The target is a DUF1569 domain-containing protein from Crocinitomicaceae.

Target sequence: MPFIQPDLETFLHYLNKLDASTKPLWGKMNAQRMVEHLSDVIYMSTGTEQFELLIPEEKVEKAKAWLASDKPMPKEFNVPFAPEEYTLRNEELELAVDEFVDAWLVYEEYYASNPGKENLHPFYGYLNKVEWDRIHSKHFTHHFEQFGLM

Starting minibinder sequence: GAYEELRRIFEQLKEDIREILENHDSPKAVFVLVNKAAMKRYAQFFKVSEENGVLDEELDELIWQVFVILPGFFFSPDINLKALLREWLKK

Modelled complex:
């Protein structure tokens, strides 16, 4: 399954179809929470927060093989439960999208200024920019599909 | 034998997870505790496999499924983690 190209023009093409009332096709996340979640994952890729590895070290190679594959992120099971409460940090969706754009620009500049830098992903080990781009491509594709944008 | 030890470790992991689900309601607490239990039991499992030259691919894959469930929650935090783990416990 093809994943979106990891660039702002492509992201904004899809996000321009999103408004605050857009409902997900599965799951319980609202539109603004989804966008803020995407920014959170971008922040991980720039090392703003340090994580520890959450899978066995012996399994990192297997996890990276999945990342390199064409397998998509799994969709939510049909479960009736509400998600745990969360607090939105932006006043409105447009501001959340502004934050997302800023986060991506910082991410691009970070790796442009630090070629070859690796940052730890709790489930995939130390990743370079190419590997982080693939995570973002899979992750953003999953959520854009979740909200009917693709 | 070594195979029996591998099965025993797997069953201990299932019991660890049952206890966690019985005693904790918060998905975040469940995430942290299940990860710690799975890491501990996989380390035991891997050591027995290496020391005895035994491969049990079915049990290894079943334990790995716990680590697939956890990143699923990380990427889609609206997943019902406890429900997924309860389904896994039926293995």
């Amino acid at each position: 399954m093809p994943f979106i190209q990891p660039d702002l023009e492509t992201f904004l093409h899809y996000l321009n179809k999103l408004d605050a009332s857009t409902k997900p096709l599965w799951g319980k996340m609202n539109a603004q929470r989804m966008v803020e979640h995407l920014s959170d994952v971008i922040y991980m890729s720039t090392g703003t927060e340090q994580f520890e590895l959450l899978i066995p070290e012996e399994k990192v190679e297997k996890a990276k093989a999945w990342l390199a594959s064409d397998k998509p992120m799994p969709k939510e099971f049909n479960v009736p439960f509400a998600p745990e409460e969360y607090t939105l940090r932006n006043e409105e969706l447009e501001l959340a999208v502004d934050e997302f754009v800023d986060a991506w620009l910082v991410y691009e500049e970070y790796y442009a200024s630090n070629p070859g830098k690796e940052n730890l992903h709790p489930f995939y080990g130390y990743l370079n920019k190419v590997e982080w781009d693939r995570i973002h491509s899979k992750h953003f594709t999953h959520h854009f599909e979740q909200f009917g944008l693709m | 034998g070594a195979y029996e030890e591998l099965r025993r470790i797997f069953e201990q992991l299932k019991e660890d997870i049952r206890e966690i689900l019985e005693n904790h309601d918060s998905p975040k607490a469940v995430f942290v505790l299940v990860n710690k239990a799975a890491m501990k039991r996989y380390a035991q499992f891997f050591k027995v496999s290496e020391e005895n030259g035994v491969l049990d691919e079915e049990l290894d894959e079943l334990i790995w499924q716990v680590f697939v469930i956890l990143p699923g929650f990380f990427f889609s935090p609206d997943i019902n983690l406890k429900a997924l783990l309860r389904e896994w416990l039926k293995k």

Every structure and binding outcome described here is a computational prediction, not a measurement.

Round 1 mutates L to F at position 84, in the binder's fourth helix, where the leucine rests against target F77. Is predicted binding increased, decreased or unchanged?

It is greatly decreased, and the mutation is dropped. The variant has no reliable placement on the target, so the idea that a rigid ring fits poorly here is only an inference.

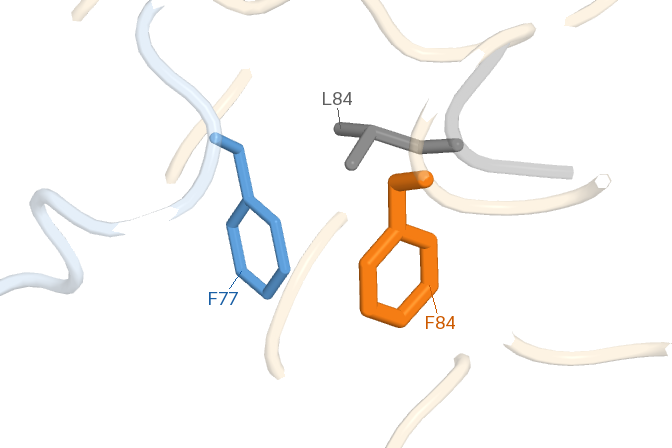
L to F at position 84 near target F77, with the old side chain gray, the new one orange and target residues blue. The close-ups each come from a single predicted structure, whose polar contacts are dashed; some don't hold up in repeat predictions, and the text doesn't count them.

Round 2 mutates D to E at position 78. This binder loop residue touches target G27, M29 and P83, hydrogen-bonds to the backbone of K28 and M29, and lies near the like-charged E76. What is the verdict on modelled binding?

Very unfavorable, so D78 stays. No dependable bound arrangement emerges. Since glutamate keeps the charge, its extra length may be what spoils the backbone hydrogen bonds.

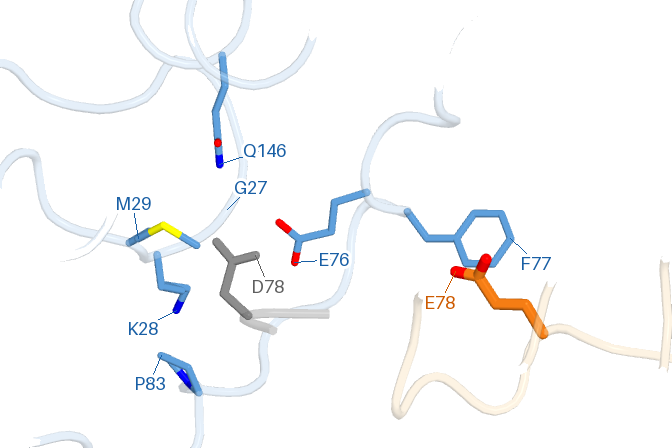
D to E at position 78, overlaid on the earlier pose, with target G27, K28, M29, E76 and P83.

Round 3 mutates M to V at position 39, in the binder's second helix, where methionine lies against target I55 and P56. Does this bring stronger predicted binding than the best design so far?

No, predicted binding weakens sharply, and M39 remains. The variant's placement is uncertain. Valine, short and branched near the backbone, may lack reach or suit the helix poorly.

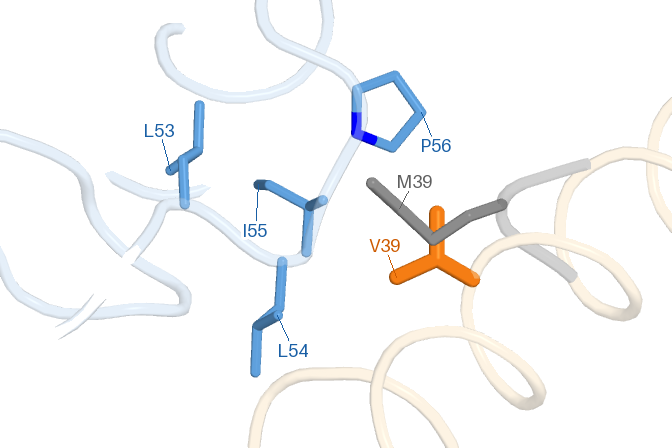
M to V at position 39, with target L53, L54, I55 and P56.

Round 4 mutates M to Q at position 39, replacing the same contact with target I55 and P56. Is this variant predicted to be a weaker or stronger partner?

Apparently neither, and it is not adopted. Glutamine only grazes target L53, L54 and I55, while binder D78 gains contact with target K28, and binder I79 with target F77. A long, flexible side chain may matter more here than a strictly nonpolar one.

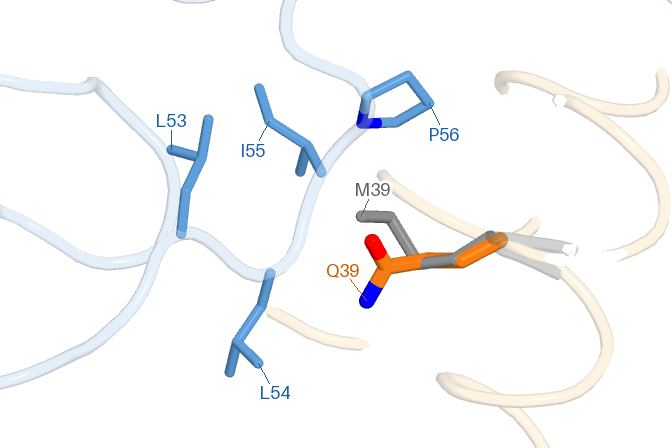
M to Q at position 39, with target L53, L54, I55 and P56.

Round 5 mutates L to Y at position 84, where the binder meets target F77. How does its expected affinity compare with that of the best design so far?

It falls far short, and leucine is retained. There is no trustworthy complex to inspect, but tyrosine, like phenylalanine, may be too bulky or too flat for the site.

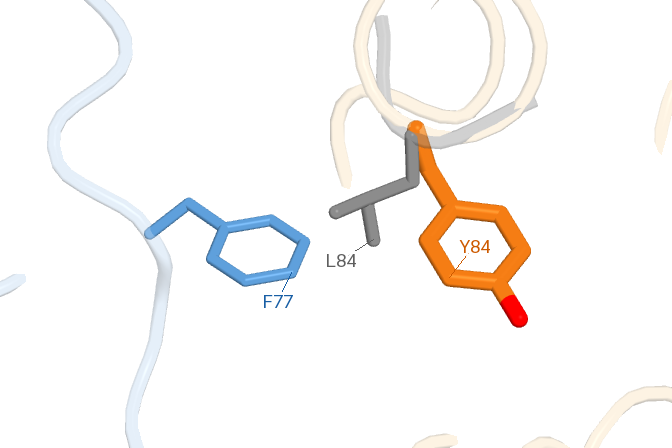
L to Y at position 84, overlaid on the earlier pose, with target F77.

Round 6 mutates D to Y at position 78, replacing the binder aspartate that hydrogen-bonds to the backbone of target K28 and M29. Does computed binding rise, fall or hold steady?

It falls steeply, and the mutation is discarded. The binder cannot be placed with confidence. Together with glutamate, this suggests that the site needs a short hydrogen-bond acceptor.

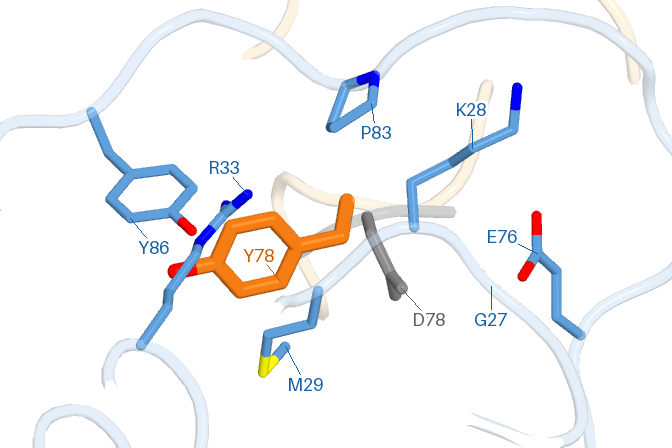
D to Y at position 78, overlaid on the earlier pose, with target G27, K28, M29, R33 and P83.

Round 7 mutates L to V at position 84, shortening the binder side chain beside target F77. What is the predicted verdict?

Strongly unfavorable, so the starting sequence remains the best design so far. The bound geometry is again unresolved. With both larger and smaller replacements faring badly, leucine's particular shape seems to count for more than hydrophobicity alone.

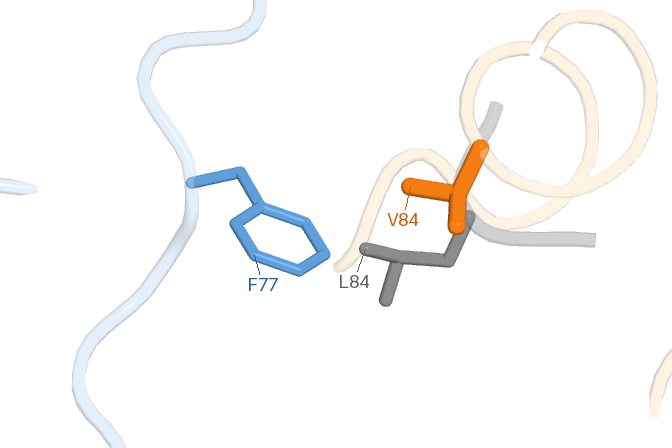
L to V at position 84, overlaid on the earlier pose, with target F77.

Round 8 mutates P to M at position 71, in the binder's third helix, where proline contacts target F123. Does this strengthen modelled binding?

Yes, by a large margin, and M71 is carried forward. Methionine still meets target F123, and binder M39 gains contact with target L54. Proline lacks the backbone NH that a helix uses for hydrogen bonding, so its replacement probably steadies the helix while offering the aromatic ring a flexible, nonpolar neighbor.

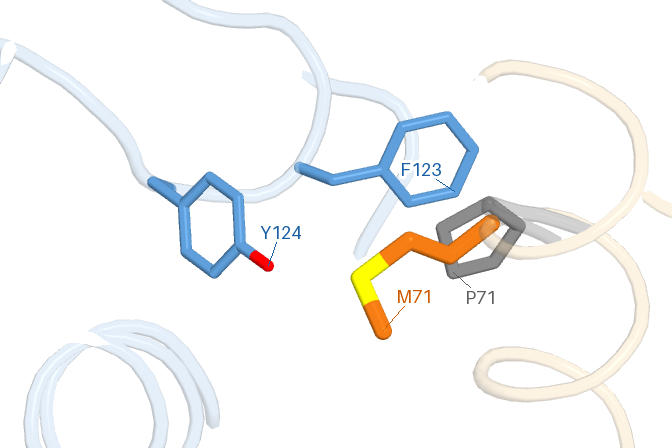
P to M at position 71, with target F123 and Y124.

Round 9 mutates L to V at position 55, a binder loop residue with no consistent target contact. Is the variant a weaker or stronger partner in the predictions?

Stronger, it appears, and V55 joins M71 in the best design so far. Valine makes no lasting contact with the target either, so the contacts do not explain the gain.

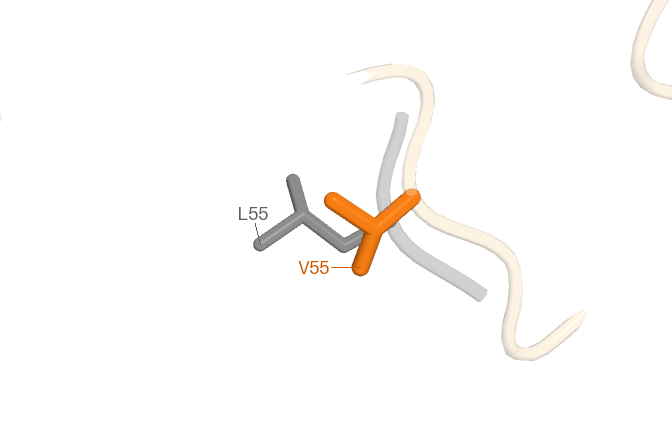
L to V at position 55, with no target residue close enough to draw.

Round 10 mutates I to L at position 79, in a binder loop, where isoleucine sits against target V79 and F81. How does its computed affinity compare with that of the best design so far?

The two match closely, and I79 stays. Leucine touches the same target residues, which suggests that this nonpolar patch accepts either branching pattern.

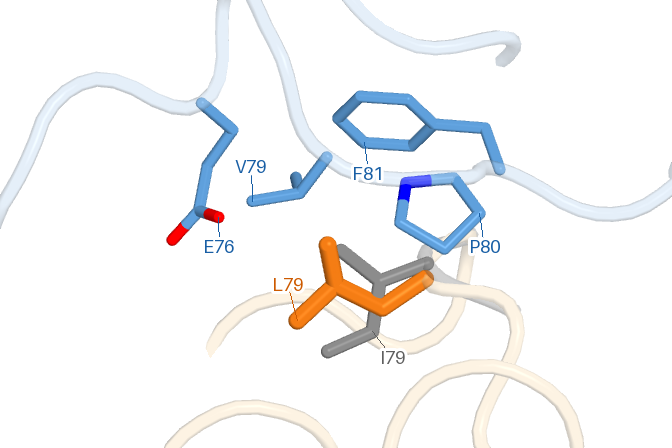
I to L at position 79, with target E76, V79, P80 and F81.

Round 11 mutates F to E at position 67, in the binder's third helix, where the ring covers target L54, I55 and P56. Is expected binding increased, decreased or unchanged?

It is decreased by a wide margin, so F67 is kept. Glutamate reaches only target I55. Binder V68, I79 and L84 gain contact with target F77, but that apparently cannot offset trading a broad hydrophobic surface for a charge on a nonpolar patch.

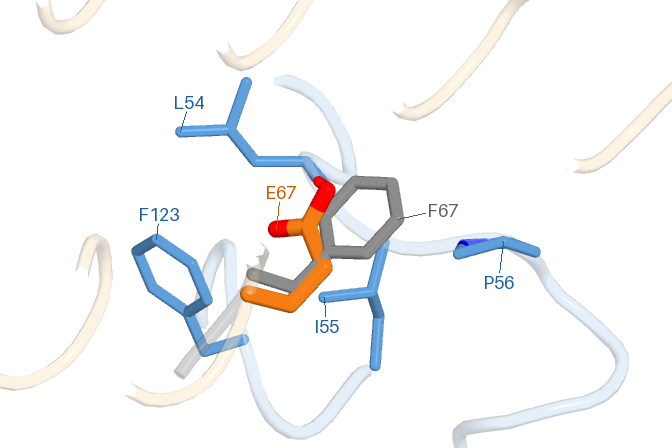
F to E at position 67, with target L54, I55, P56 and F123.

Round 12 mutates L to Y at position 70, where the binder's third helix leans on target F123. What is the verdict on computed binding?

Unfavorable, and L70 stays. Tyrosine still touches F123 and adds a hydrogen bond to the backbone of target L54, but binder F67 loses its contact with L54. The larger side chain may disturb neighboring packing by more than the new bond repays.

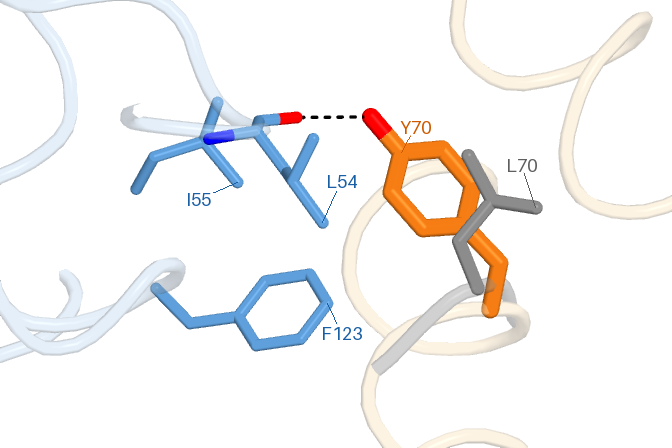
L to Y at position 70, with target L54, I55 and F123.

Round 13 mutates A to N at position 83, in the binder's fourth helix, where alanine now touches target P80. Does this bring stronger predicted binding?

No, predicted binding weakens, and A83 is retained. Asparagine holds no steady contact with the target. A small methyl group probably fits against the proline ring better than a larger, polar amide.

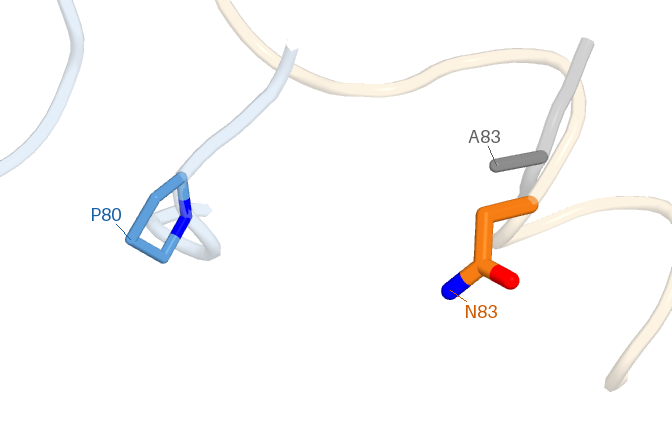
A to N at position 83, with target P80.

Round 14 mutates L to F at position 84, this time in the binder carrying M71 and V55, where the leucine contacts target V79 and P80. Is the variant a weaker or stronger partner as modelled?

Weaker, it appears, so L84 stays. The ring meets target F77 instead of V79 and P80. As with the earlier replacements here, the likely lesson is that other shapes do not reproduce leucine's fit.

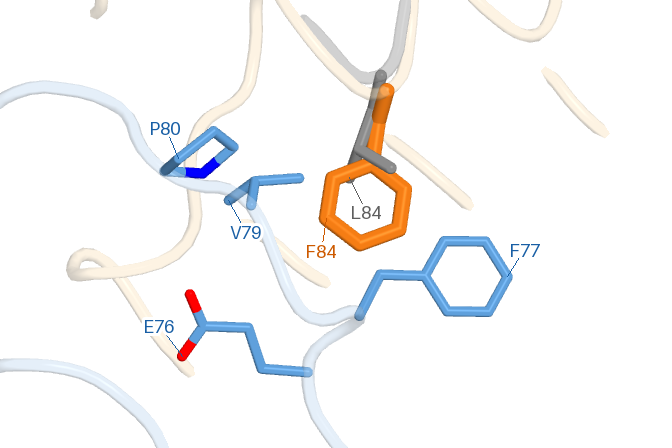
L to F at position 84, with target E76, F77, V79 and P80.

Round 15 mutates M to P at position 71, where the binder's methionine now touches target F123 and Y124. How does its predicted affinity compare with that of the best design so far?

It falls short, and M71 is kept. Proline contacts F123 but not Y124. Binder F67 loses target L54, and binder D78 loses its packing against target M29. Binder P27 gains contact with target F81, and binder K28 forms a salt bridge with target E84, yet these do not compensate. This supports the inference that methionine better serves both helix and aromatic patch.

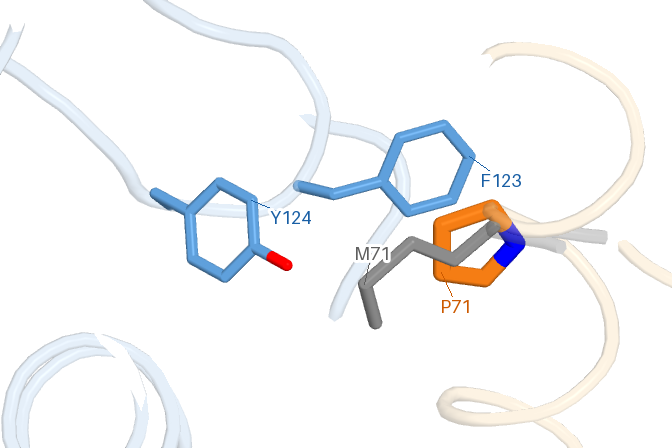
M to P at position 71, with target F123 and Y124.

Round 16 mutates L to R at position 70, replacing the binder leucine that rests on target F123. Does modelled binding go up, go down or stay level?

It goes down, and the mutation is set aside. Arginine hydrogen-bonds to the backbone of target L54 but leaves F123. Binder N35 loses its own bond to that backbone, and binder M39 and F67 lose contact with L54, although binder D78 gains target K28. As with tyrosine, reaching for L54 seems to unsettle the residues already there.

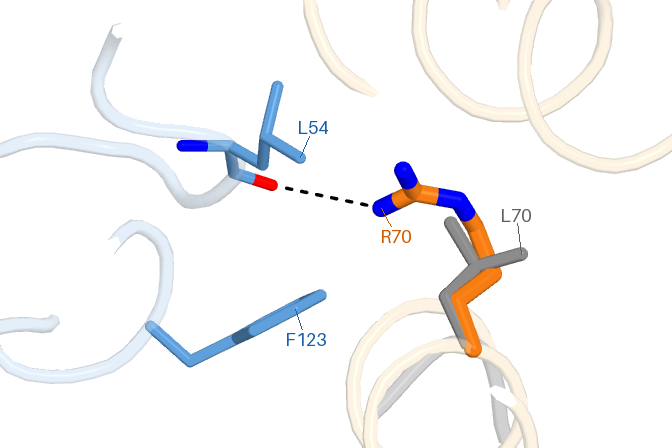
L to R at position 70, with target L54 and F123.

Round 17 mutates G to R at position 72, in the binder's third helix, where glycine has no regular contact with the target. What is the verdict on predicted binding?

Favorable, and R72 is carried forward. Arginine forms a salt bridge with target E76, and binder P77 gains contact with target M29 and E84. The charge pairing is the likely cause, perhaps helped by arginine's greater tendency to form a helix.

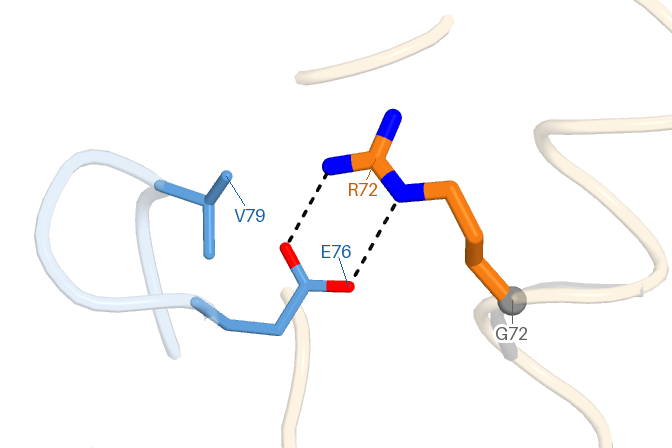
G to R at position 72, with target E76 and V79.

Round 18 mutates P to G at position 77, in the loop after the binder's third helix, where proline nestles against target M29, H37 and E84. Does this strengthen expected binding?

No, it is expected to be much weaker, and P77 stays. Glycine merely brushes target R33, F81, P83 and E84, and binder F75 loses contact with target M73, Y124 and I135. New contacts from binder W64 to target A63 and from binder F74 to target P122 do not make up for it. Proline's rigidity probably helps keep F75 seated.

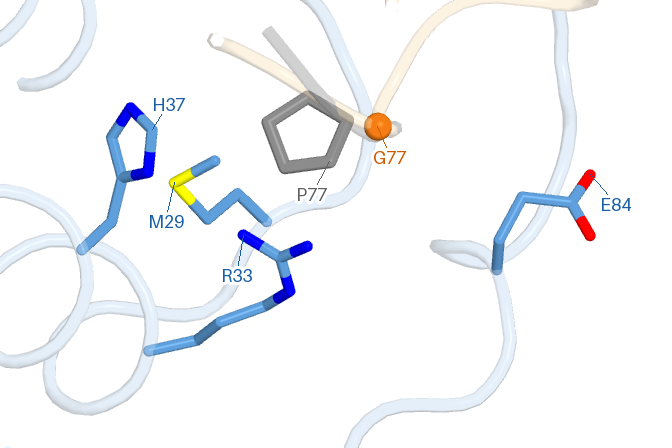
P to G at position 77, with target M29, R33, H37 and E84.

The best design overall comes from round 17 and combines P to M at position 71, L to V at position 55 and G to R at position 72. It is predicted to bind far better than the starting design, with a confidently modelled interface.

Final sequence: GAYEELRRIFEQLKEDIREILENHDSPKAVFVLVNKAAMKRYAQFFKVSEENGVVDEELDELIWQVFVILMRFFFSPDINLKALLREWLKK

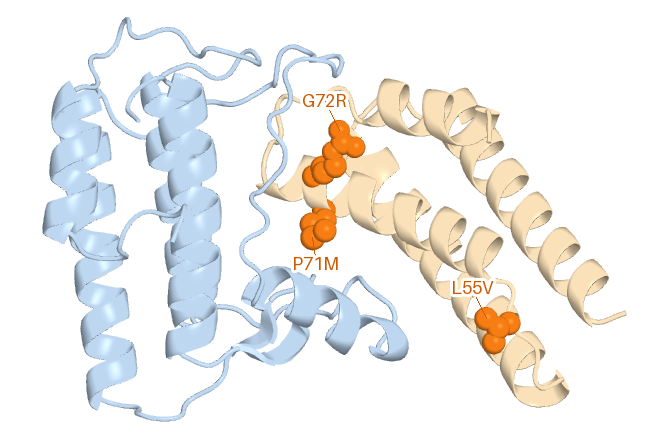
The whole final complex, with the target pale blue, the binder pale orange and the side chains that differ from the start as orange spheres.

The predictions favor a binder that covers target L54, I55, P56, F123 and Y124 with nonpolar side chains: phenylalanine at 67, leucine at 70 and methionine at 71. Binder position 39 accepts a long, flexible methionine or glutamine, and arginine at 72 complements target E76. Valine at binder position 55 is also favored, for reasons the contacts leave open.

Further along the binder, the predictions favor a rigid proline at 77, a short aspartate at 78 for the backbone of target K28 and M29, isoleucine or leucine at 79, a small alanine at 83 and leucine at 84. Other parts of the modelled interface are untested by mutation. Binder F75 lies among target M73, H121, Y124 and I135 while its backbone bonds to target histidines, binder F31, W64 and F74 add aromatic packing, and binder D60 and E61 pair with target K59 and K62.

On the binder, the predictions disfavor valine at 39, a negative charge at 67, proline at 71, glycine at 77, longer side chains at 78, asparagine at 83, and aromatic rings or valine at 84. They also disfavor tyrosine or arginine at 70, where a new hydrogen bond comes with a loss of nearby hydrophobic packing.